Researcher: The target is a cupin from Alphaproteobacteria: MKQIAATERIVANYKTAPYKAYIDADGREIPGQSFVQFDDTFPEGAGFTLYRMAPGSSSQPHEHTCHEQFFVIEGEVTDNDGYVYKAGDFVLLKTGTQHFSTTEKGATLVVFVRELERNL

The starting nanobody, numbered sequentially along its chain: QVQLQESGGGLVQAGGSLRLSCAASGSISSIYVMGWYRQAPGKQRELVAAILFNGIEPYANSVKGRFTISRDNAANTVYLQMNSLKPEDTAVYYCNVLDRVDRSRADTYWGQGTQVTVSS

Co-folded model of the target and the binder:
């Protein structure tokens, strides 16, 4: 059994992780949204990511081109239809769903998508 | 409970303008989002524009630059100014309000709808 090499283990705590500005599928920086992506085998912004929404921020109206799964680590997120995702929620939004989301006090999530959403 | 009163729909020629109004009344806690959706015959209801508690105004791409959302906070009223109207804008327009009851709950309310018809 071989040891894990230094370059084979990458670790961050969600409270101190190096979040960078989120760039959407149209190449726009989305204010108040940032992410951490370790797995570069996915397109930038896709795969398994830590995702942070600053207080008072919102996503753009968009359509999911694949299934989106996420887990709410901290805070809350409200969809445009009134559904509130709370800390501890594990969520699937199926391909073709359309929404925008907002947070009053901020949120931190783990997100998995195979590819980026399409802006509406 | 929250009640919504819509007004301002009607018939207009292409290139014309209309202004929709929606007044919210009743037992309001904290209005989180006010907005407009529309539904054309045989189509699903779609977002037109919204205005969030933080002042962010998401617009559908199809109306950007032509429609403007605004609100009067004292009157709990949202307006949709619709300029450069096209036959494709023909739909029933619905007012939508998200009332934030607490950090884990938001209630959604819908108006009865107002018809907008744009003739060519």
């Amino acid at each position: 059994m071989k040891q894990i090499a230094a370059t084979e283990r990458i670790v961050a705590n969600y409270k101190t992780a190096p979040y960078k500005a989120y760039i959407d599928a149209d190449g726009r920086e989305i204010p108040g949204q940032s992410f951490v992506q370790f797995d570069d085998t996915f397109p930038e912004g896709a795969g398994f990511t830590l995702y942070r929404m600053a207080p008072g921020s919102s996503s753009q109206p968009h359509e999911h081109t694949c299934h989106e799964q996420f887990f709410v680590i901290e805070g809350e997120v409200t969809d445009n239809d009134g559904y509130v995702y709370k800390a501890g929620d594990f969520v699937l939004l199926k391909t073709g769903t359309q929404h925008f989301s907002t947070t009053e006090k901020g949120a931190t999530l783990v997100v998995f998508v195979r590819e980026l959403e399409r802006n509406l | 409970q929250v009640q919504l009163q819509e007004s301002g729909g009607g018939l207009v020629q292409a290139g014309g303008s209309l202004r929709l109004s929606c007044a919210a009344s009743g037992s309001i806690s904290s209005i989180y989002v006010m907005g407009w959706y529309r539904q054309a015959p045989g189509k699903q209801r779609e977002l037109v524009a919204a205005i969030l508690f933080n002042g962010i105004e998401p617009y559908a791409n199809s109306v950007k630059g032509r429609f403007t959302i605004s609100r009067d906070n004292a009157a709990n009223t949202v307006y949709l100014q619709m300029n450069s109207l096209k036959p494709e804008d023909t739909a029933v327009y619905y007012c939508n309000v998200l009332d934030r009851v607490d950090r884990s709950r938001a209630d959604t309310y819908w108006g009865q709808g107002t018809q907008v018809t744009v003739s060519s």

Modeller: All structures and outcomes here are computed predictions, untested by experiment.

Researcher: Where does N54S stand relative to the starting design?

Modeller: Ahead in predicted binding, so it becomes the current lead. The starting design cannot be placed reliably on the target. Now Ser54, in CDR2, rests against target Gly56 and hydrogen-bonds to its backbone. A short polar side chain may suit that close approach.

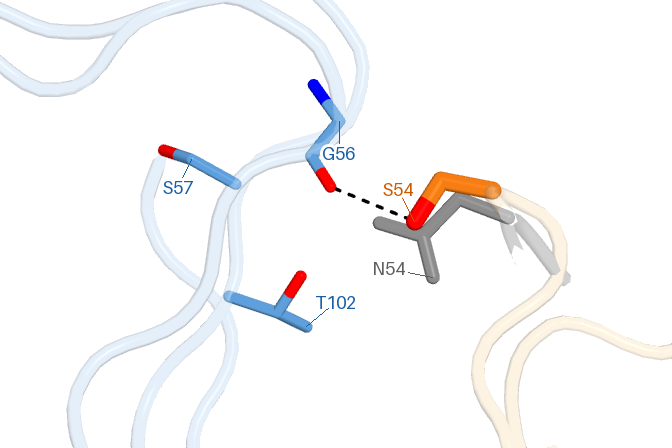
N54S near target Gly56, Ser57 and Thr102, with the old side chain gray, the new one orange and the target blue. Each close-up shows one of several predicted models, with close polar atoms joined by dashes; the discussion ignores those that don't recur across predictions.

Researcher: Does I56Y+P58V+V101S bind better or worse than the current lead?

Modeller: Far better, by prediction, and all three carry forward. In CDR2, Ile56 lay against target Ser57 and Ser58. Tyr56 also reaches Pro31 and Gly56, and hydrogen-bonds to the Pro31 and Ser58 backbones. Val58 keeps proline's contact with target Pro61 but loses Phe100, while binder position 101 has no steady contact either way. Tyrosine's reach is a plausible cause, though it isn't isolated.

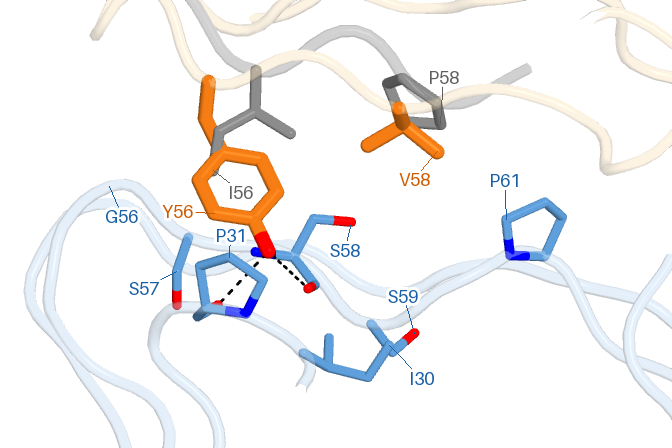
I56Y and P58V near target Pro31, Ser57, Ser58 and Pro61.

Researcher: Should S104D bind worse than the current lead?

Modeller: No, it is predicted to be about the same, and isn't kept. Ser104, in CDR3, only grazes target Val84 and Lys86, whereas aspartate forms a salt bridge with Lys86. Binder Arg103 also ends up near that lysine, so repulsion may offset the gain.

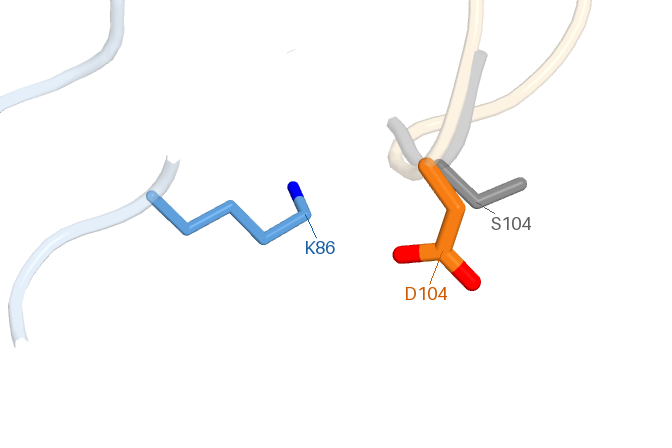
S104D beside target Lys86.

Researcher: Should I worry about Y32H+V33L+R100K+S104D?

Modeller: No, it should improve modelled binding, and becomes the current lead. In CDR1, His32 keeps tyrosine's hydrogen bond to target Thr102, giving up Thr103 and Glu104 for Thr78. Leu33 reaches target Phe100, a hydrophobic pairing Val33 lacked. In CDR3, Lys100 retains the salt bridge to target Glu76 and adds a hydrogen bond to Thr78, while Asp104 pairs with Lys86. No single substitution can take the credit.

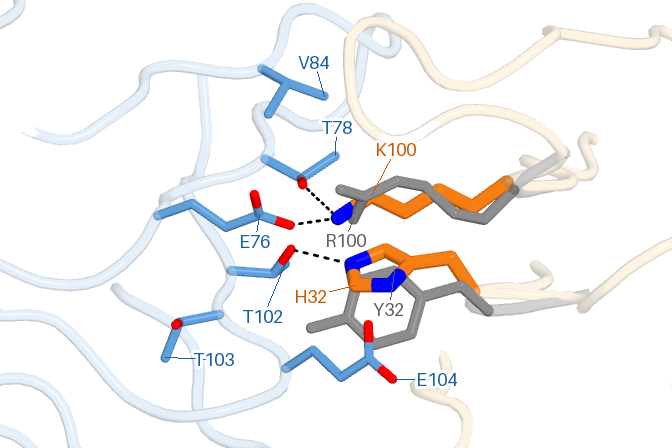
Y32H and R100K near target Glu76, Thr78, Thr102 and Glu104.

Researcher: How does L52I+S54T+L98R+A106R change affinity?

Modeller: It probably lowers it sharply, and the model finds no reliable placement. In the current lead, Leu52 lies against target Ser57, Ser58 and Thr102, Ser54 against Gly56, Leu98 against Asn80 and Gly82, and Ala106 against Gly82. Branching near the CDR2 backbone, or long arginines in CDR3, could crowd these close fits.

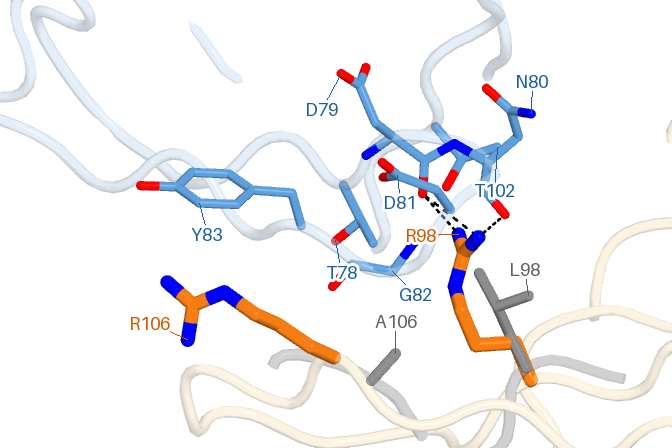
L98R and A106R near target Asn80, Asp81 and Gly82.

Researcher: Does Y56E+V58E+L98H+R103Y reduce affinity?

Modeller: Yes, predicted affinity falls steeply, with no dependable pose. Glutamates replace the Tyr56 ring and put charge where Val58 meets target Pro61 and Phe100, a nonpolar patch that probably disfavors it. The Leu98 contacts and Arg103's backbone bond to target Lys86 are also at stake, so the cause is unresolved.

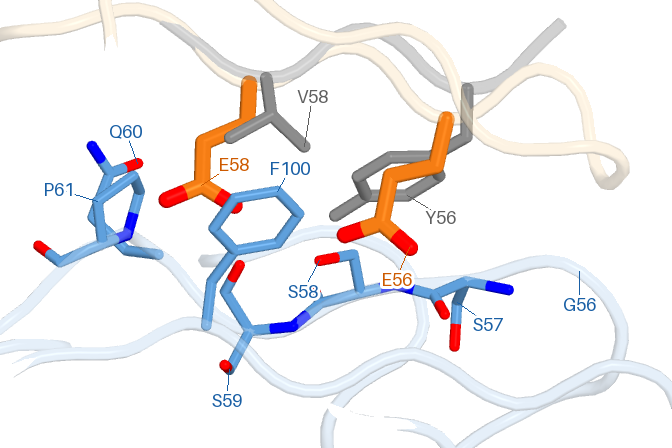
Y56E and V58E, laid onto the earlier design's pose, near target Ser57, Ser58, Pro61 and Phe100.

Researcher: Where does L52D+Y56L+L98M+T108G stand?

Modeller: Far behind the current lead in the predictions, again without a trustworthy placement. Asp52 brings charge to a spot leucine filled, and Leu56 has no hydroxyl for hydrogen bonding. Met98 reshapes the side chain facing target Asn80, and Gly108 removes the threonine that bonded to the target's Asp81 backbone. Any of these could contribute.

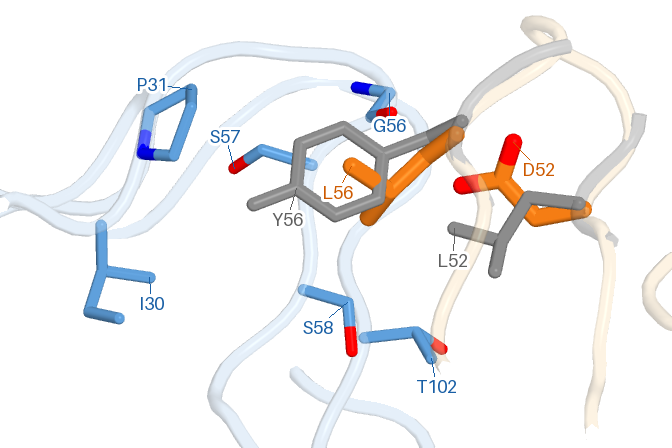
Y56L and L52D, laid onto the earlier design's pose, near target Pro31, Ser57, Ser58 and Thr102.

Researcher: Is Y56I+E57T+V58P+D104S better or worse?

Modeller: Far worse in predicted binding. Ile56 keeps only target Ser57, losing tyrosine's backbone hydrogen bonds. Pro58 still meets target Pro61 and Phe100, binder position 57 remains without steady contact, and Ser104 gives up the Lys86 salt bridge. That bridge made little difference alone, so I suspect the missing tyrosine.

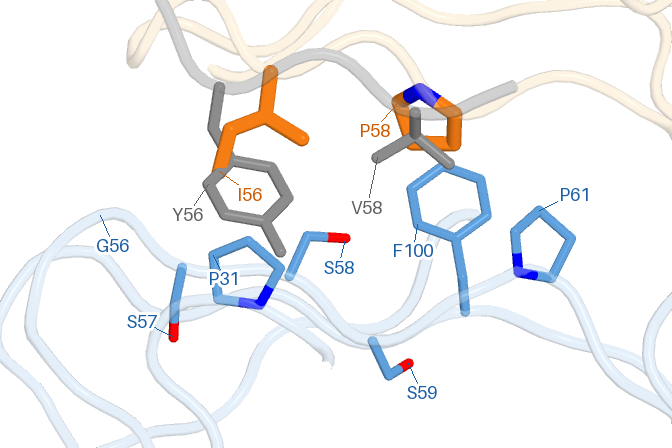
Y56I and V58P near target Pro31, Ser57, Pro61 and Phe100.

Researcher: Should F53S bind worse?

Modeller: No, it is expected to bind about the same, and the current lead stays. Phe53, in CDR2, leans on target Glu104, while serine makes no lasting contact. Binder His32 picks up Glu104 instead, which may explain why the ring is dispensable.

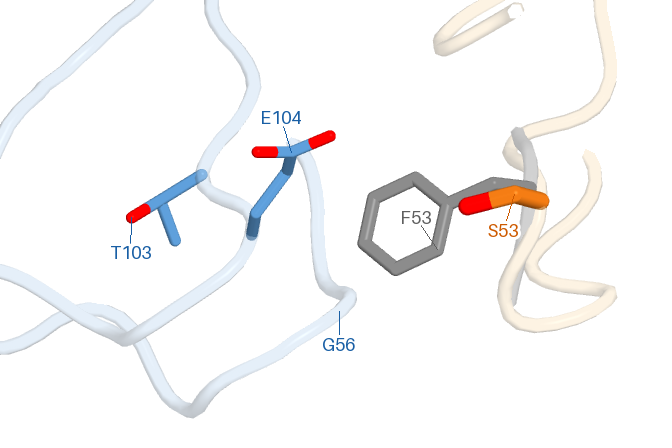
F53S near target Gly56, Thr103 and Glu104.

Researcher: Is H32Y+L33V+Y56I cause for concern?

Modeller: Yes, binding is predicted to worsen greatly. Tyr32 adds bonds to the target's Thr103 and Glu104 backbones, but Val33 only skims target Phe100 and Ile56 hardly reaches Gly56. An earlier lead managed with Tyr32 and Val33, which points toward losing Tyr56 as the larger cost.

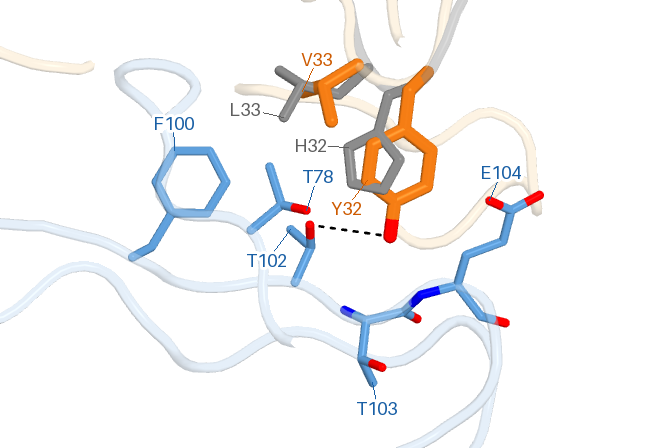
H32Y and L33V near target Thr78, Phe100, Thr102 and Glu104.

Researcher: What does L33D+R103Y+D104S do to affinity?

Modeller: It probably lowers it a great deal, leaving no credible pose. Asp33 puts a charge where leucine met target Phe100, and the CDR3 substitutions alter the residues that held target Lys86. Earlier leads tolerated Ser104, so Asp33 or Tyr103 seems likelier to be responsible.

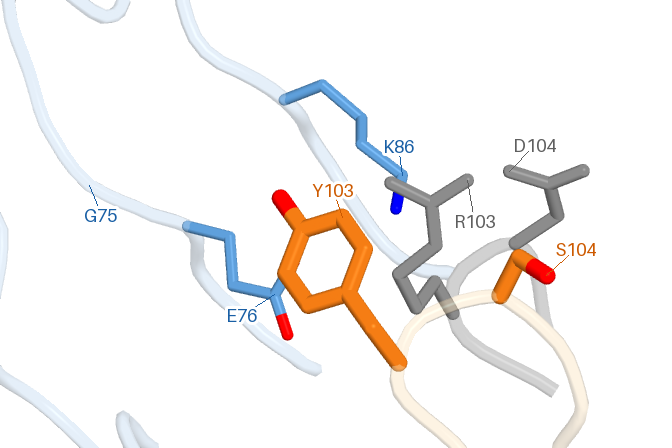
R103Y and D104S, laid onto the earlier design's pose, near target Glu76 and Lys86.

Researcher: Does H32K+Y59L+L98A reduce affinity?

Modeller: Yes, computed affinity drops substantially. Lys32 trades target Thr78 and the Thr102 hydrogen bond for contact with Glu104. Leu59, in CDR2, loses Tyr59's backbone bond to target Gln60, and Ala98 seems too short to reach Asn80 and Gly82. The cost could be spread across all three loops.

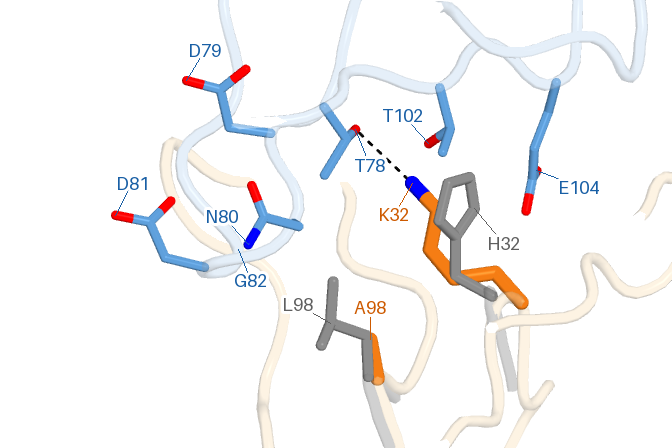
H32K and L98A near target Thr78, Asn80, Gly82, Thr102 and Glu104.

Researcher: Where does Y56R+R105T+A106V stand?

Modeller: Far behind, by prediction. Arg56 touches only target Ser57, so length apparently cannot replace tyrosine's ring and hydroxyl. In CDR3, Thr105 loses contacts that were already marginal. Val106 still touches target Gly82, but without alanine's backbone-to-backbone hydrogen bond, which may add to the loss.

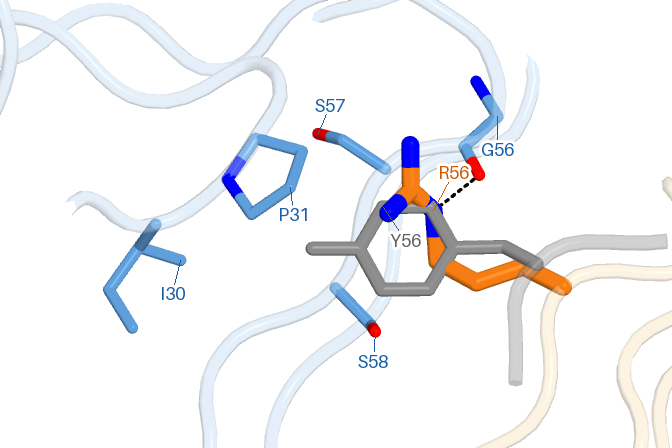
Y56R near target Pro31, Gly56, Ser57 and Ser58.

Researcher: Is F53S+V58I+T108N better or worse?

Modeller: Neither in the predictions, so it isn't adopted. Ser53 again lets go of target Glu104. Ile58 keeps Pro61 and Phe100 and adds Ser58, while Asn108 preserves the bond to the target's Asp81 backbone and adds one to Asn80. Both retain the chemistry they replace, which may be why little changes.

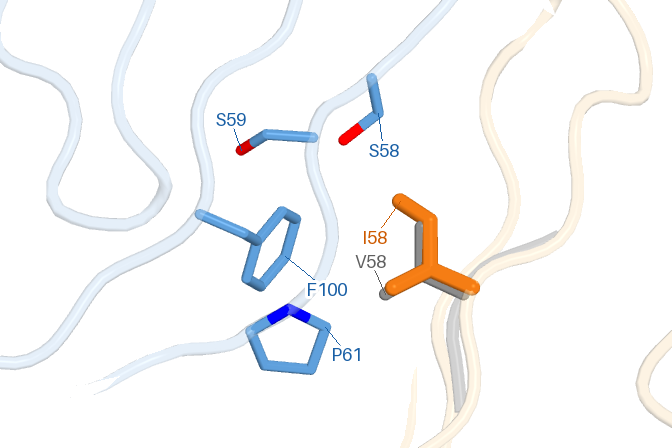
V58I near target Ser58, Pro61 and Phe100.

Researcher: Should L33R bind worse?

Modeller: Yes, far worse according to the model. Arg33 still touches target Phe100 and gains a hydrogen bond to the Asn80 backbone. However, binder Tyr37 loses its own bond to Asn80, Val58 loses Phe100, and Leu52 loses Ser58. The long, charged side chain appears to unsettle its neighbors.

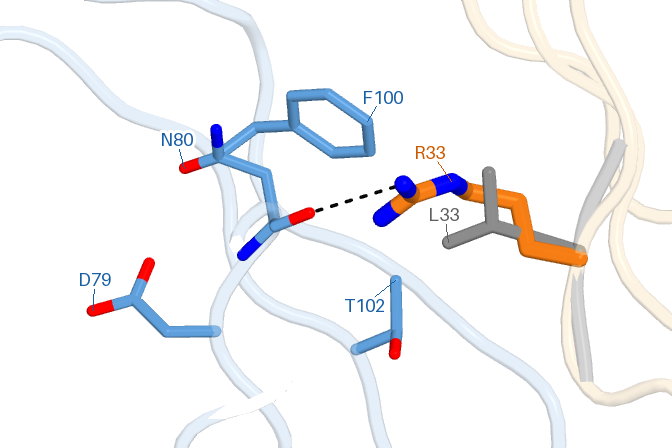
L33R near target Asn80, Phe100 and Thr102.

Researcher: Should I worry about L33F+Y56L+Y59G+R105Y?

Modeller: Yes, predicted binding is much weaker. Phe33 touches target Phe100 and Asn80, but binder Ala50 loses Phe100, perhaps through crowding. Leu56 keeps target Ser57 and Ser58 without tyrosine's hydrogen bonds or its reach to Pro31. Gly59 loses the backbone bond to target Gln60, and Tyr105 stays peripheral. Their separate costs are unknown.

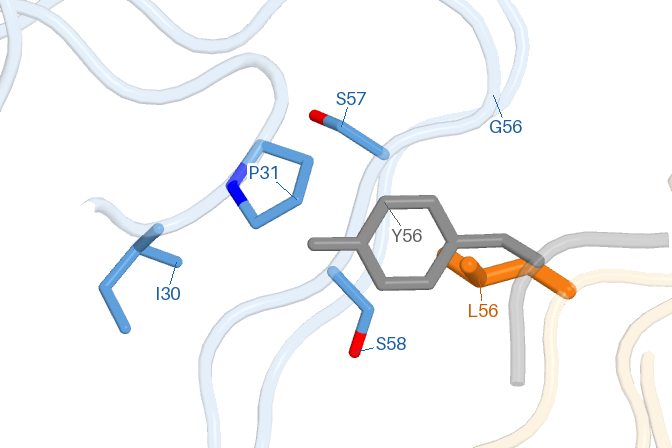
Y56L near target Pro31, Ser57 and Ser58.

Researcher: How does K100R change affinity?

Modeller: It probably leaves it unchanged, and lysine stays. Arginine keeps the salt bridge to target Glu76 and adds one to Glu104, but loses the Thr78 hydrogen bond and approaches the positive Lys86. Those effects may cancel.

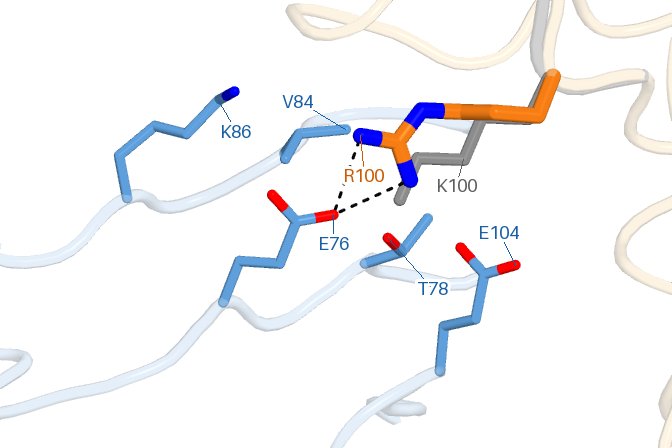
K100R near target Glu76, Thr78, Lys86 and Glu104.

Researcher: Does L52S reduce affinity?

Modeller: Yes, markedly in the prediction. Leucine spans target Ser57, Ser58 and Thr102, whereas serine just brushes Gly56. Binder Ser54 and Tyr56 also slip from target Gly56 and Pro31, respectively. Leucine's bulk and shape seem to seat this part of CDR2.

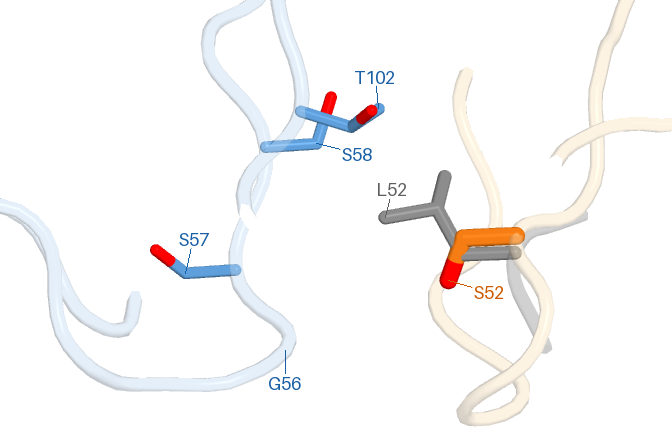
L52S near target Gly56, Ser57, Ser58 and Thr102.

Researcher: Which design is best overall?

Modeller: The one from round four, carrying Y32H+V33L+N54S+I56Y+P58V+R100K+V101S+S104D. It is predicted to bind far better than the start, with a confidently modelled interface.

Its sequence is: QVQLQESGGGLVQAGGSLRLSCAASGSISSIHLMGWYRQAPGKQRELVAAILFSGYEVYANSVKGRFTISRDNAANTVYLQMNSLKPEDTAVYYCNVLDKSDRDRADTYWGQGTQVTVSS

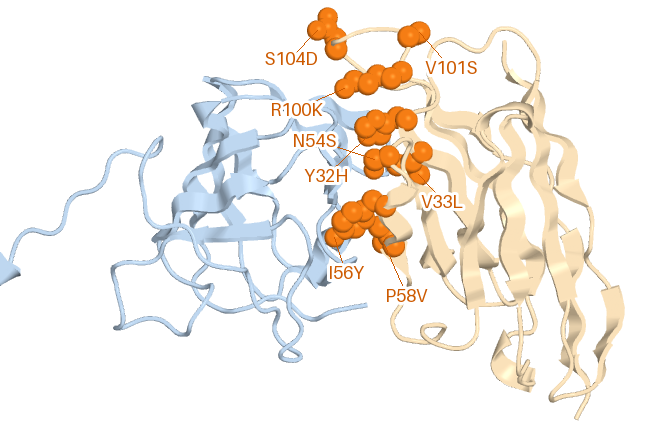
The final complex, with the target pale blue, the binder pale orange and side chains that differ from the start as orange spheres.

Researcher: What does this target want from a binder?

Modeller: The predictions favor a close CDR2 fit along target Gly56 to Ser58, with leucine at binder position 52, serine at 54 and tyrosine at 56. Every variant replacing that tyrosine falls far behind, though always alongside other substitutions.

Around target Pro61 and Phe100, they favor moderate nonpolar side chains: Leu33 and valine or isoleucine at 58, supported by binder Leu47 and Ala50. Histidine or tyrosine at 32 can hydrogen-bond to target Thr102, and lysine or arginine at 100 pairs with target Glu76. Binder Leu98 and Ala106, both against target Gly82, look worth preserving, as does Tyr59, though none is varied alone. Phe53 and the salt bridge from Asp104 appear optional.

The clearest things to avoid are serine at 52 and arginine at 33, with other charges at the nonpolar patch also suspect. An added hydrogen bond or salt bridge does not by itself mean better predicted binding, especially when neighboring contacts are lost.